# A minibinder against a head decoration protein

The starting design is a 90-residue minibinder that lays its third strand alongside the N-terminal strand of its target, a head decoration protein from Thermodesulfobacteriota. All structures and outcomes here are model predictions, not experimental results.

Target: MEETTLNQKTLIASDTYDPVLKKQTIGTGIDLIAGTILGRVTASRKLLAYAAASNDGSQNPVGVLMEDASAAASDVDAVVGFPGAYVKGNMIGLDQAGEDALEARGIIFI

Starting binder: MKVYLDDNGIIVVEGVPKLLSDEAILETFKKIEDKISKEELLKYFNEGEPFTVKNQTITILSRKNGKVLASISFEVDGVKRSKLVKLIPN

This is the structural model for those sequences.
Amino acid sequence: MEETTLNQKTLIASDTYDPVLKKQTIGTGIDLIAGTILGRVTASRKLLAYAAASNDGSQNPVGVLMEDASAAASDVDAVVGFPGAYVKGNMIGLDQAGEDALEARGIIFI
Amino acid sequence: MKVYLDDNGIIVVEGVPKLLSDEAILETFKKIEDKISKEELLKYFNEGEPFTVKNQTITILSRKNGKVLASISFEVDGVKRSKLVKLIPN
Repeated sequence: MEETTLNQKTLIASDTYDPVLKKQTIGTGIDLIAGTILGRVTASRKLLAYAAASNDGSQNPVGVLMEDASAAASDVDAVVGFPGAYVKGNMIGLDQAGEDALEARGIIFI
Repeated sequence: MKVYLDDNGIIVVEGVPKLLSDEAILETFKKIEDKISKEELLKYFNEGEPFTVKNQTITILSRKNGKVLASISFEVDGVKRSKLVKLIPN
């Protein structure tokens, strides 16, 4: 490795409420970055970016992407955060409806 | 110090010193850089082919009670990849 850059983008908001992290399949579409809110496609069970206007199931958010996923050309596996407390300001694609739906799943934004 | 992949594909480094400062975290990553890069990269390439890791970025996603969750983003043959790493103190 020739160069190393250090950034800070805190995703986990609590010292005491550890998130449940689990590997999931991110469906082919576009490249996604850590912090993206994800919904599950009903037919395939794969995750895509949460899109409130969708009809494939991805309009229902289920988790937070915890690492970049290069899914533009193929499915990729990536770690997704489920119940836990996340930093609201660093989320991508979170709206009020999504926040309310995720709260019912134990996914809290602070 | 142990380095392994857990069931979710997160790289786990156990037995690091308690890591509270940016400097201590960077020093720890430098100490384990070859080991992490080798294990991660072997998943993406056939044995025996040469490759180079470039443009590495470490993003701290959480630090609490000395435990660090970070993302390592890098490029292999023009393809951007990332992996999560947990640093767990002694």

Binder residues Gln56 to Leu61 pair through backbone hydrogen bonds with the target between Glu3 and Ile12. The binder's Ile58 and Ile60, with Asp22 and Leu26 from its first helix, gather around target Leu6. Binder Asn8, Ile10 and Leu84 reach a second patch around target Leu21, Met66 and Val79. Each variant mutates the parent, meaning the best binder so far, and replaces it only by outperforming it.

## The pairing strand and its neighbours

T57L, I58L and L61F alter the pairing strand, where Thr57 touches target Thr5, Ile58 touches Thr4 and Leu6, and Leu61 touches Leu11. Together they have essentially no effect on predicted binding, so the parent stays. Phe61 reaches target Ala34 and Met66, and Leu57 adds Asn7, but Leu58 loses Thr4. Gains and losses may cancel.

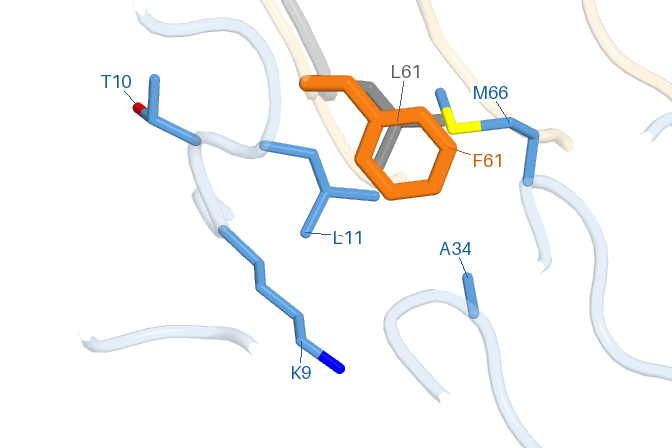
L61F near target Leu11, Ala34 and Met66, with the old side chain gray, the new one orange and target residues blue. Here and below, any dashes link polar atoms that lie close in one sampled model; a bond that most other predictions lack is treated as absent in the text.

Consider K54N, T59N and K64H. Lys54 has no steady partner, Thr59 lies against target Asn7 and Lys9, and Lys64 touches target Asp15 and hydrogen-bonds to the Ser14 backbone. Relative to the parent, predicted affinity is lowered. No reliable pose emerges, so lost contacts at 59 and 64 are only a possible cause.

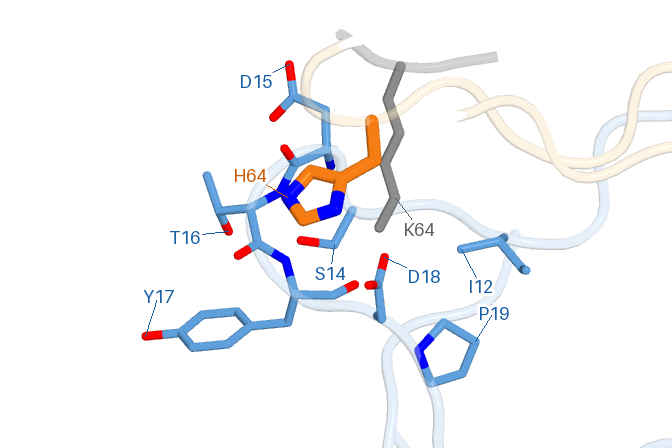
K64H beside target Ile12, Ser14 and Asp15.

D7W and R63T replace a loop aspartate that grazes target Lys23 and an arginine that hydrogen-bonds to target Gln8. Computed binding is down against the parent. The binder's placement becomes uncertain. Threonine is probably too short to reach Gln8, though the bulky tryptophan could also contribute.

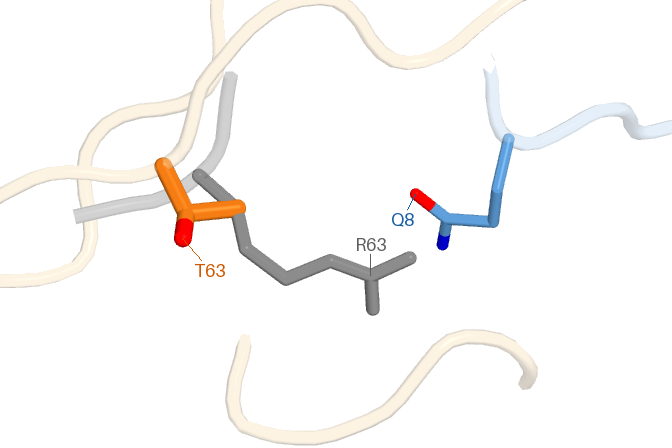
R63T beside target Gln8.

L61Y alone changes the leucine resting on target Leu11. This variant is predicted to perform better than the parent and is carried forward. Tyr61 keeps the backbone bonds and spreads across target Lys9, Leu11 and Ala34, so the ring plausibly covers surface that leucine cannot. Elsewhere, binder Lys67 gains a salt bridge to target Asp18, while binder Gln56 loses its backbone bond to Glu3.

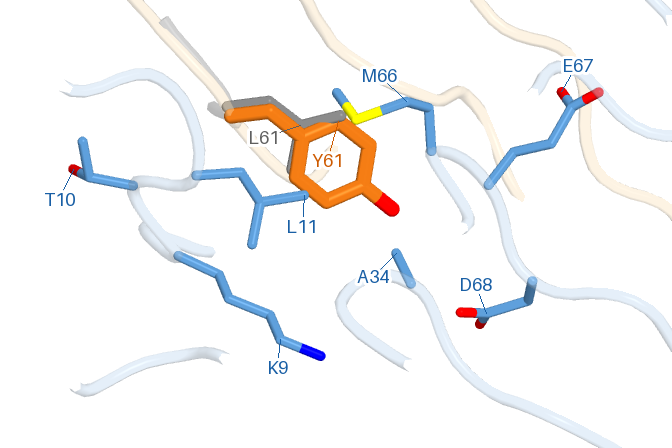
L61Y among target Lys9, Leu11 and Ala34.

K30V, V53L and I60N come together. Lys30 has no stable contact, Val53 brushes target Met1, and Ile60 sits against target Leu6 and Gln8. With these installed, the binder is expected to prove far inferior. It has no dependable pose; a likely cause is polar asparagine entering the hydrophobic cluster around Leu6, although that mutation is not isolated.

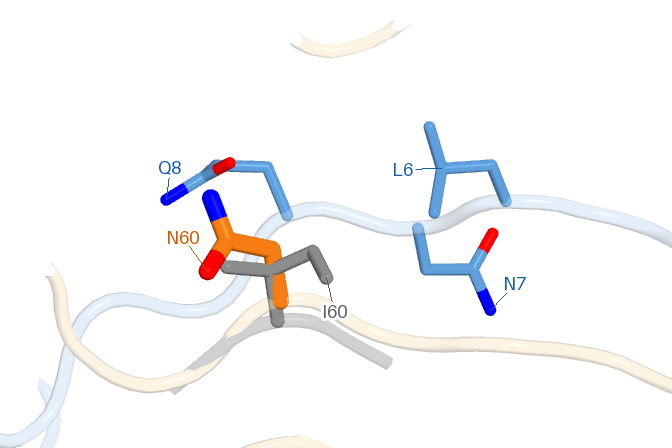
I60N near target Leu6, Asn7 and Gln8, with the variant laid onto the parent's pose.

D22S shortens a helix residue lying on target Leu6, and K80A trims a lysine that now only skims target Asp68 and Ser70. Modelled binding under this pair is severely impaired. The complex cannot be placed confidently. Asp22 has the firmer contact, making its loss the more natural suspect, but either mutation could matter.

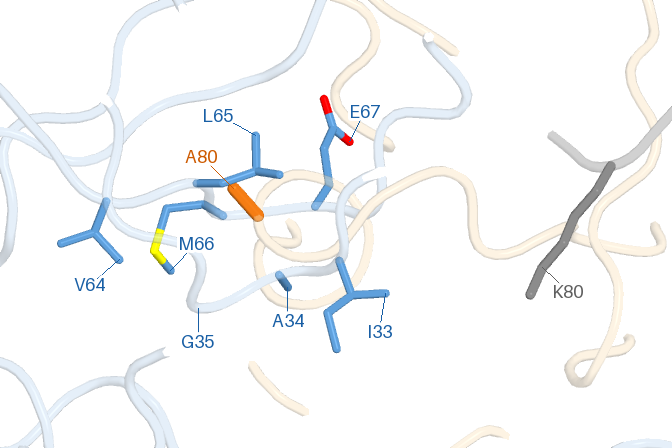
K80A near target Ala34, Met66 and Glu67, with the variant laid onto the parent's pose.

## The flanking patches and the first helix

L84Q, on the binder's fifth strand, replaces a leucine that contacts target Met66 and Val79. It weakens predicted binding. Gln84 still touches Val79 and hydrogen-bonds to the Met66 backbone, but binder Tyr61 and Arg63 lose their bonds to target Ile12 and Gln8. The new hydrogen bond apparently does not repay putting an amide on a greasy patch.

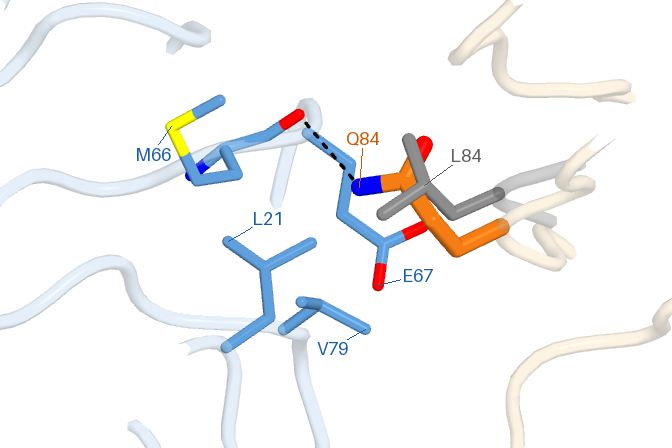
L84Q among target Leu21, Met66, Glu67 and Val79.

Take E33Y in the first helix and N55K on the pairing strand, whose old side chains hardly reach target Met1 and Glu3, respectively. Predicted affinity is raised, and both mutations join the parent. Lys55 lies against Glu3, and binder Lys54 and Gln56 form backbone bonds to that residue, while Tyr33 has no steady contact. A positive charge beside the glutamate may help close this end of the pairing, though the credit cannot be divided.

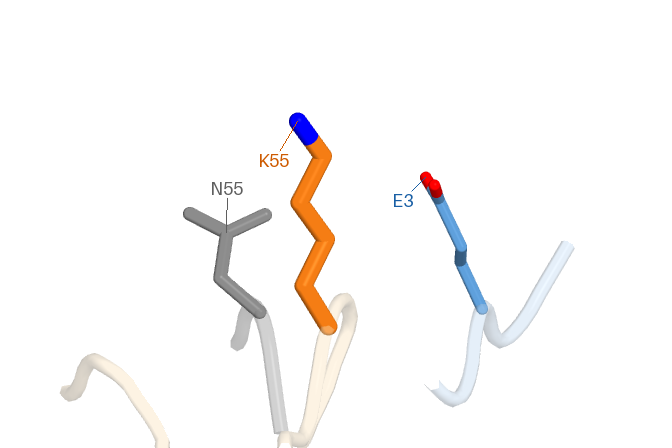
N55K beside target Glu3.

Y33E and Y61L restore two starting residues, accompanied by S37G. Of the three, only Tyr61 holds the target, at Lys9, Leu11 and Ala34. Predicted binding goes down. Leu61 retains just Leu11, and Glu33 sits near the like charge of target Glu2. Reduced packing and repulsion both fit the earlier results, and glycine may also loosen the helix.

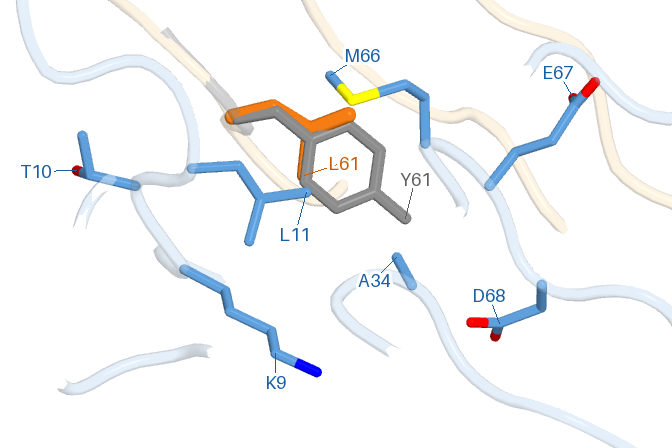
Y61L among target Lys9, Leu11 and Ala34.

I10Q and I60V change two isoleucines, the first on target Leu21 and Val79, the second on target Leu6. In the prediction, this variant performs far worse than the parent. Gln10 scarcely reaches Leu21, and Val60 keeps its backbone bonds but lets go of Leu6. Strand pairing seems insufficient when both hydrophobic patches are eroded.

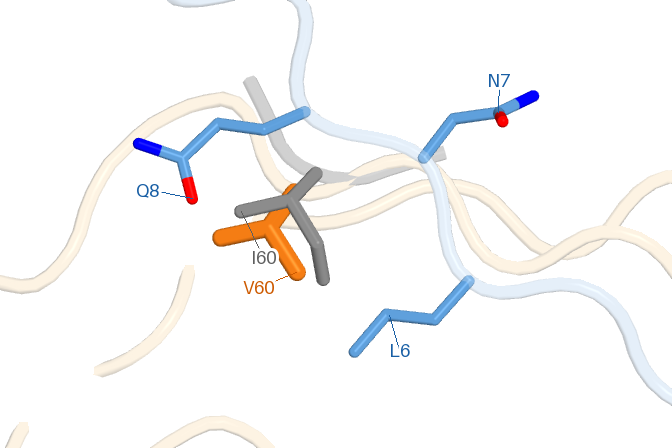
I60V beside target Leu6, Asn7 and Gln8.

L19P in a loop and L41F in the second helix replace leucines with no lasting target contact. The result is expected to be a roughly equivalent binder, and the parent is retained. Neither new residue engages the target. Binder Lys64 gains a salt bridge to target Asp15, without evident net benefit.

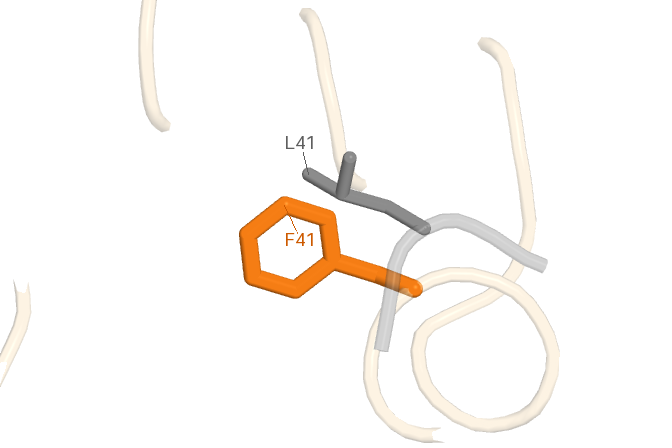
L41F, with no target residue close enough to draw.

## Around the target's N-terminal strand

V16A, L26E and I32V alter two residues that make no steady contact and, in Leu26, one that leans on target Leu6. Computed binding is improved, and all three are kept. Glu26 touches target Thr4 as well as Leu6, binder Tyr33 settles on target Met1, and binder Lys54 extends the backbone pairing to Glu2. Salt bridges from binder Lys38 and Lys67 disappear. Glutamate's methylenes may preserve the packing while the smaller residues let the helix resettle, but no mutation is tested separately.

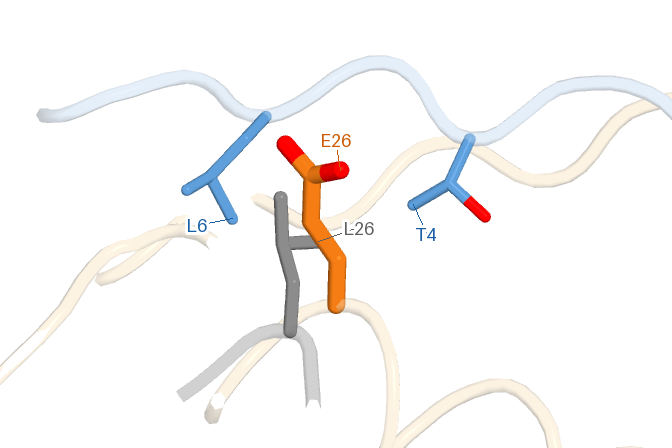
L26E beside target Thr4 and Leu6.

T52K changes a loop threonine just before the pairing strand that has no consistent target partner. The mutation weakens modelled binding. Lys52 finds no partner either, and the contacts do not explain the loss.

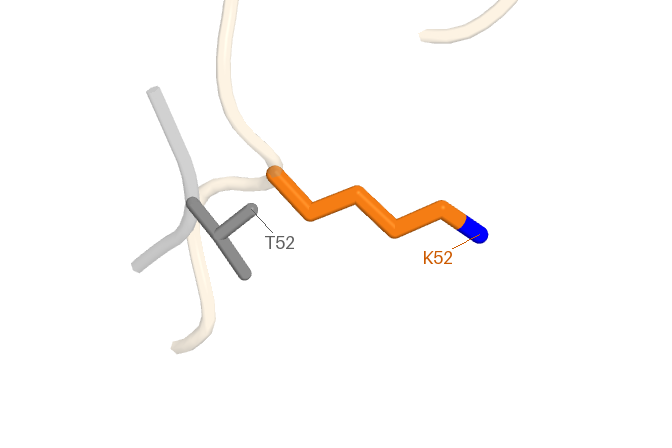
T52K, with no target residue near enough to show.

Now consider T52K with L42M and F51S, all at positions without stable target contacts. Expected affinity is lowered relative to the parent. The new residues stay unengaged, while binder Lys54 stops packing against target Glu2 and binder Lys67 regains its salt bridge. Removing Phe51 might disturb the fold, but T52K is unfavourable even alone.

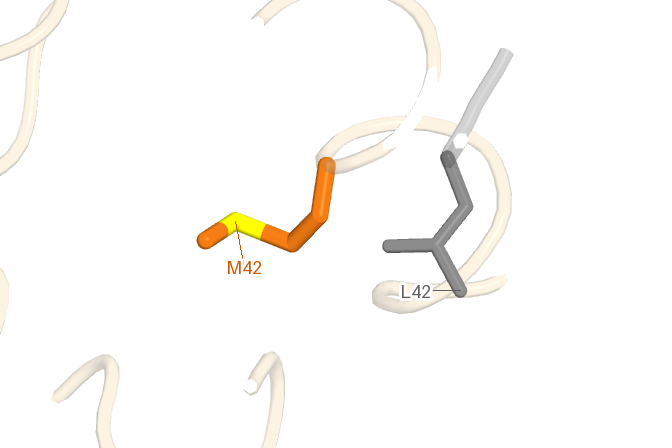
L42M, with the parent laid onto the new pose and no target residue within drawing range.

K54E, R63N and L69Q affect separate sites: Lys54 pairs with target Glu2 and Glu3, Arg63 bonds to target Gln8, and Leu69 rests on target Leu21. Predicted binding is sharply down. No trustworthy pose remains, but each change has a plausible cost: an acid among acids, a shortened hydrogen-bond donor, and an amide on a hydrophobic surface.

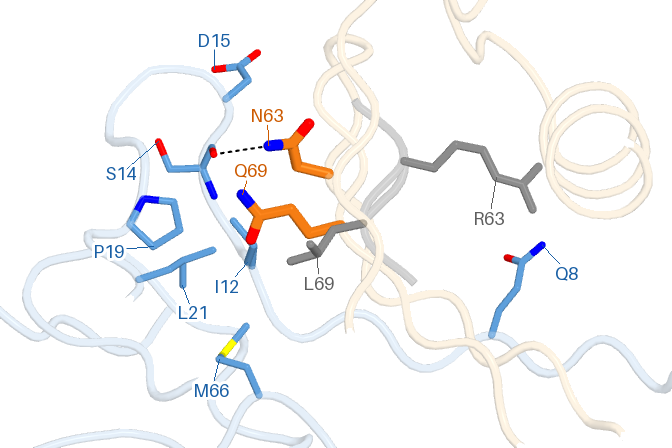
L69Q and R63N with target Gln8, Ile12 and Leu21.

## The Asn8 loop and the central strand

N8H, Y33M and L69M arrive together. Asn8 hydrogen-bonds to the backbone of target Leu21 and Lys23, Tyr33 covers target Met1, and Leu69 meets Leu21. The variant is computed to perform worse than the parent. His8 keeps the Lys23 bond but not the one to Leu21, and Met33 leaves Met1. Met69 adds target Ile12, apparently too little to compensate.

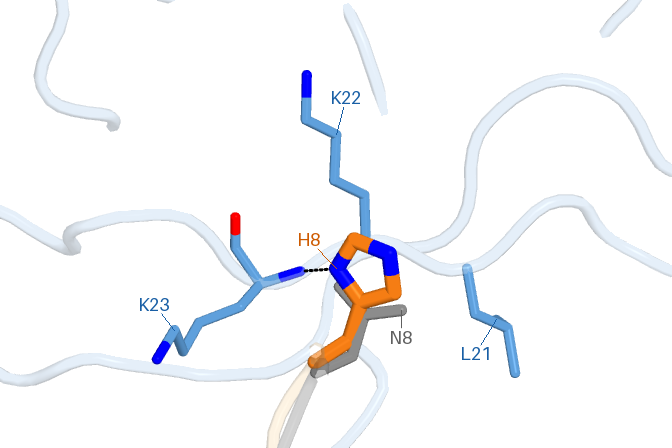
N8H beside target Leu21, Lys22 and Lys23.

N8A removes that same amide, D22M changes a neighbour of target Leu6, and Y61F takes the hydroxyl off the ring spanning target Lys9, Leu11 and Ala34. With these installed, the prediction is a much inferior binder. Met22 still touches Leu6, but Ala8 makes no hydrogen bonds to the target, Phe61 loses Lys9, and the pairing retreats from target Glu2. Losing Asn8 is a reasonable suspect, though not an isolated one.

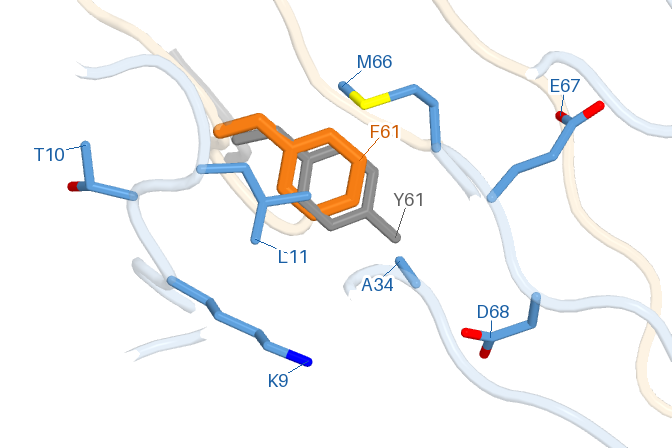
Y61F among target Lys9, Leu11 and Ala34.

I60P, Y61V and L84I replace the isoleucine paired with target Asn7 and Lys9, the ring over target Leu11, and the leucine on target Glu67 and Val79. Predicted binding is greatly impaired, and no convincing pose is found. Proline lacks the backbone NH needed for pairing, which probably breaks the strand's grip; valine also offers much less surface than tyrosine.

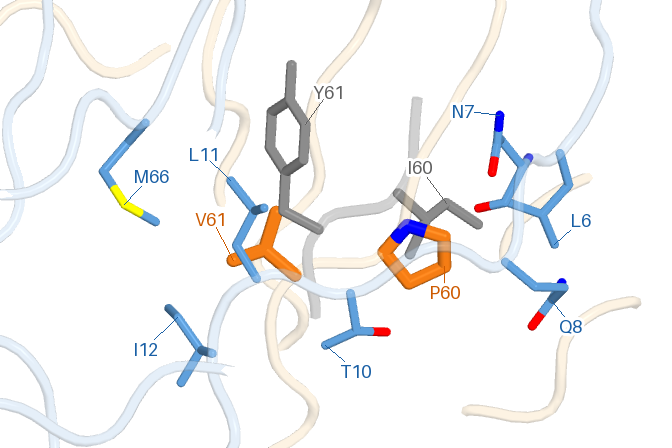
Y61V and I60P along target Leu6, Asn7, Gln8 and Leu11.

Q56F and T57L change adjacent strand residues. Gln56 touches target Met1 and hydrogen-bonds to Thr4, while Thr57 now only grazes target Thr5 and Asn7. The pair greatly weakens predicted binding. Phe56 keeps the backbone pairing but loses Met1 and the Thr4 bond, and binder Glu26, Tyr33 and Lys54 shed contacts nearby. Since T57L appeared earlier in a neutral combination, Q56F is the likelier cause, although that parent was different.

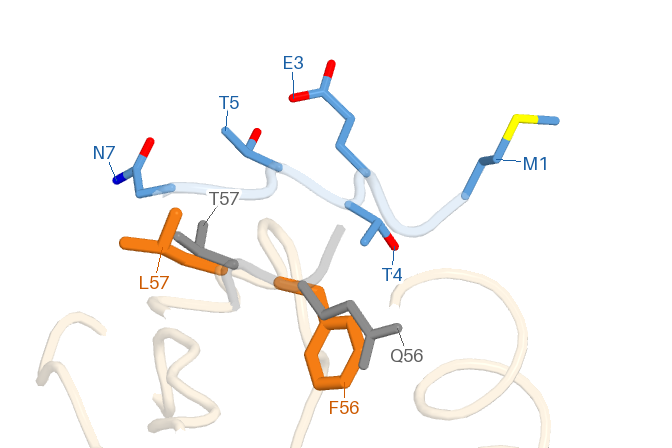
Q56F and T57L along target Met1, Glu3, Thr4 and Thr5.

## The interface as a whole

The best design carries V16A, L26E, I32V, E33Y, N55K and L61Y. It is predicted to bind far better than the starting design, and its interface is modelled with confidence.

Final binder: MKVYLDDNGIIVVEGAPKLLSDEAIEETFKKVYDKISKEELLKYFNEGEPFTVKKQTITIYSRKNGKVLASISFEVDGVKRSKLVKLIPN

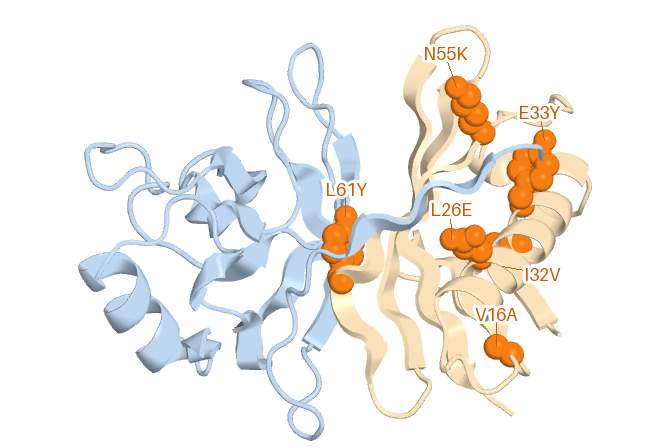
The final complex, with the target pale blue, the binder pale orange and side chains that differ from the start as orange spheres.

The predictions favour a binder whose residues 54 to 61 pair with the target backbone from Glu2 to Leu11. The clearest side-chain preferences, each shown by a single mutation, are tyrosine over leucine at binder position 61, covering target Lys9, Leu11 and Ala34, and leucine over glutamine at 84, against target Val79. Threonine also beats lysine at 52, for no visible reason.

The remaining preferences are inferred from combined mutations. They favour hydrophobic Ile60 on target Leu6, and Ile10 and Leu69 on target Leu21. Around these belong polar residues with suitable reach: binder Asn8 for the backbone of target Leu21 and Lys23, Gln56 for target Thr4, Arg63 for target Gln8, and Lys55 for a salt bridge to target Glu3. On the binder's helix, Asp22 and Glu26 border target Leu6, and Tyr33 covers target Met1.

The predictions argue against proline, polar or smaller residues at 60, polar replacements on the hydrophobic patches, and acids at 33 or 54 near the target's N-terminal glutamates. An added peripheral salt bridge does not reliably improve modelled binding; preserving the strand pairing and the packing around it appears to matter more.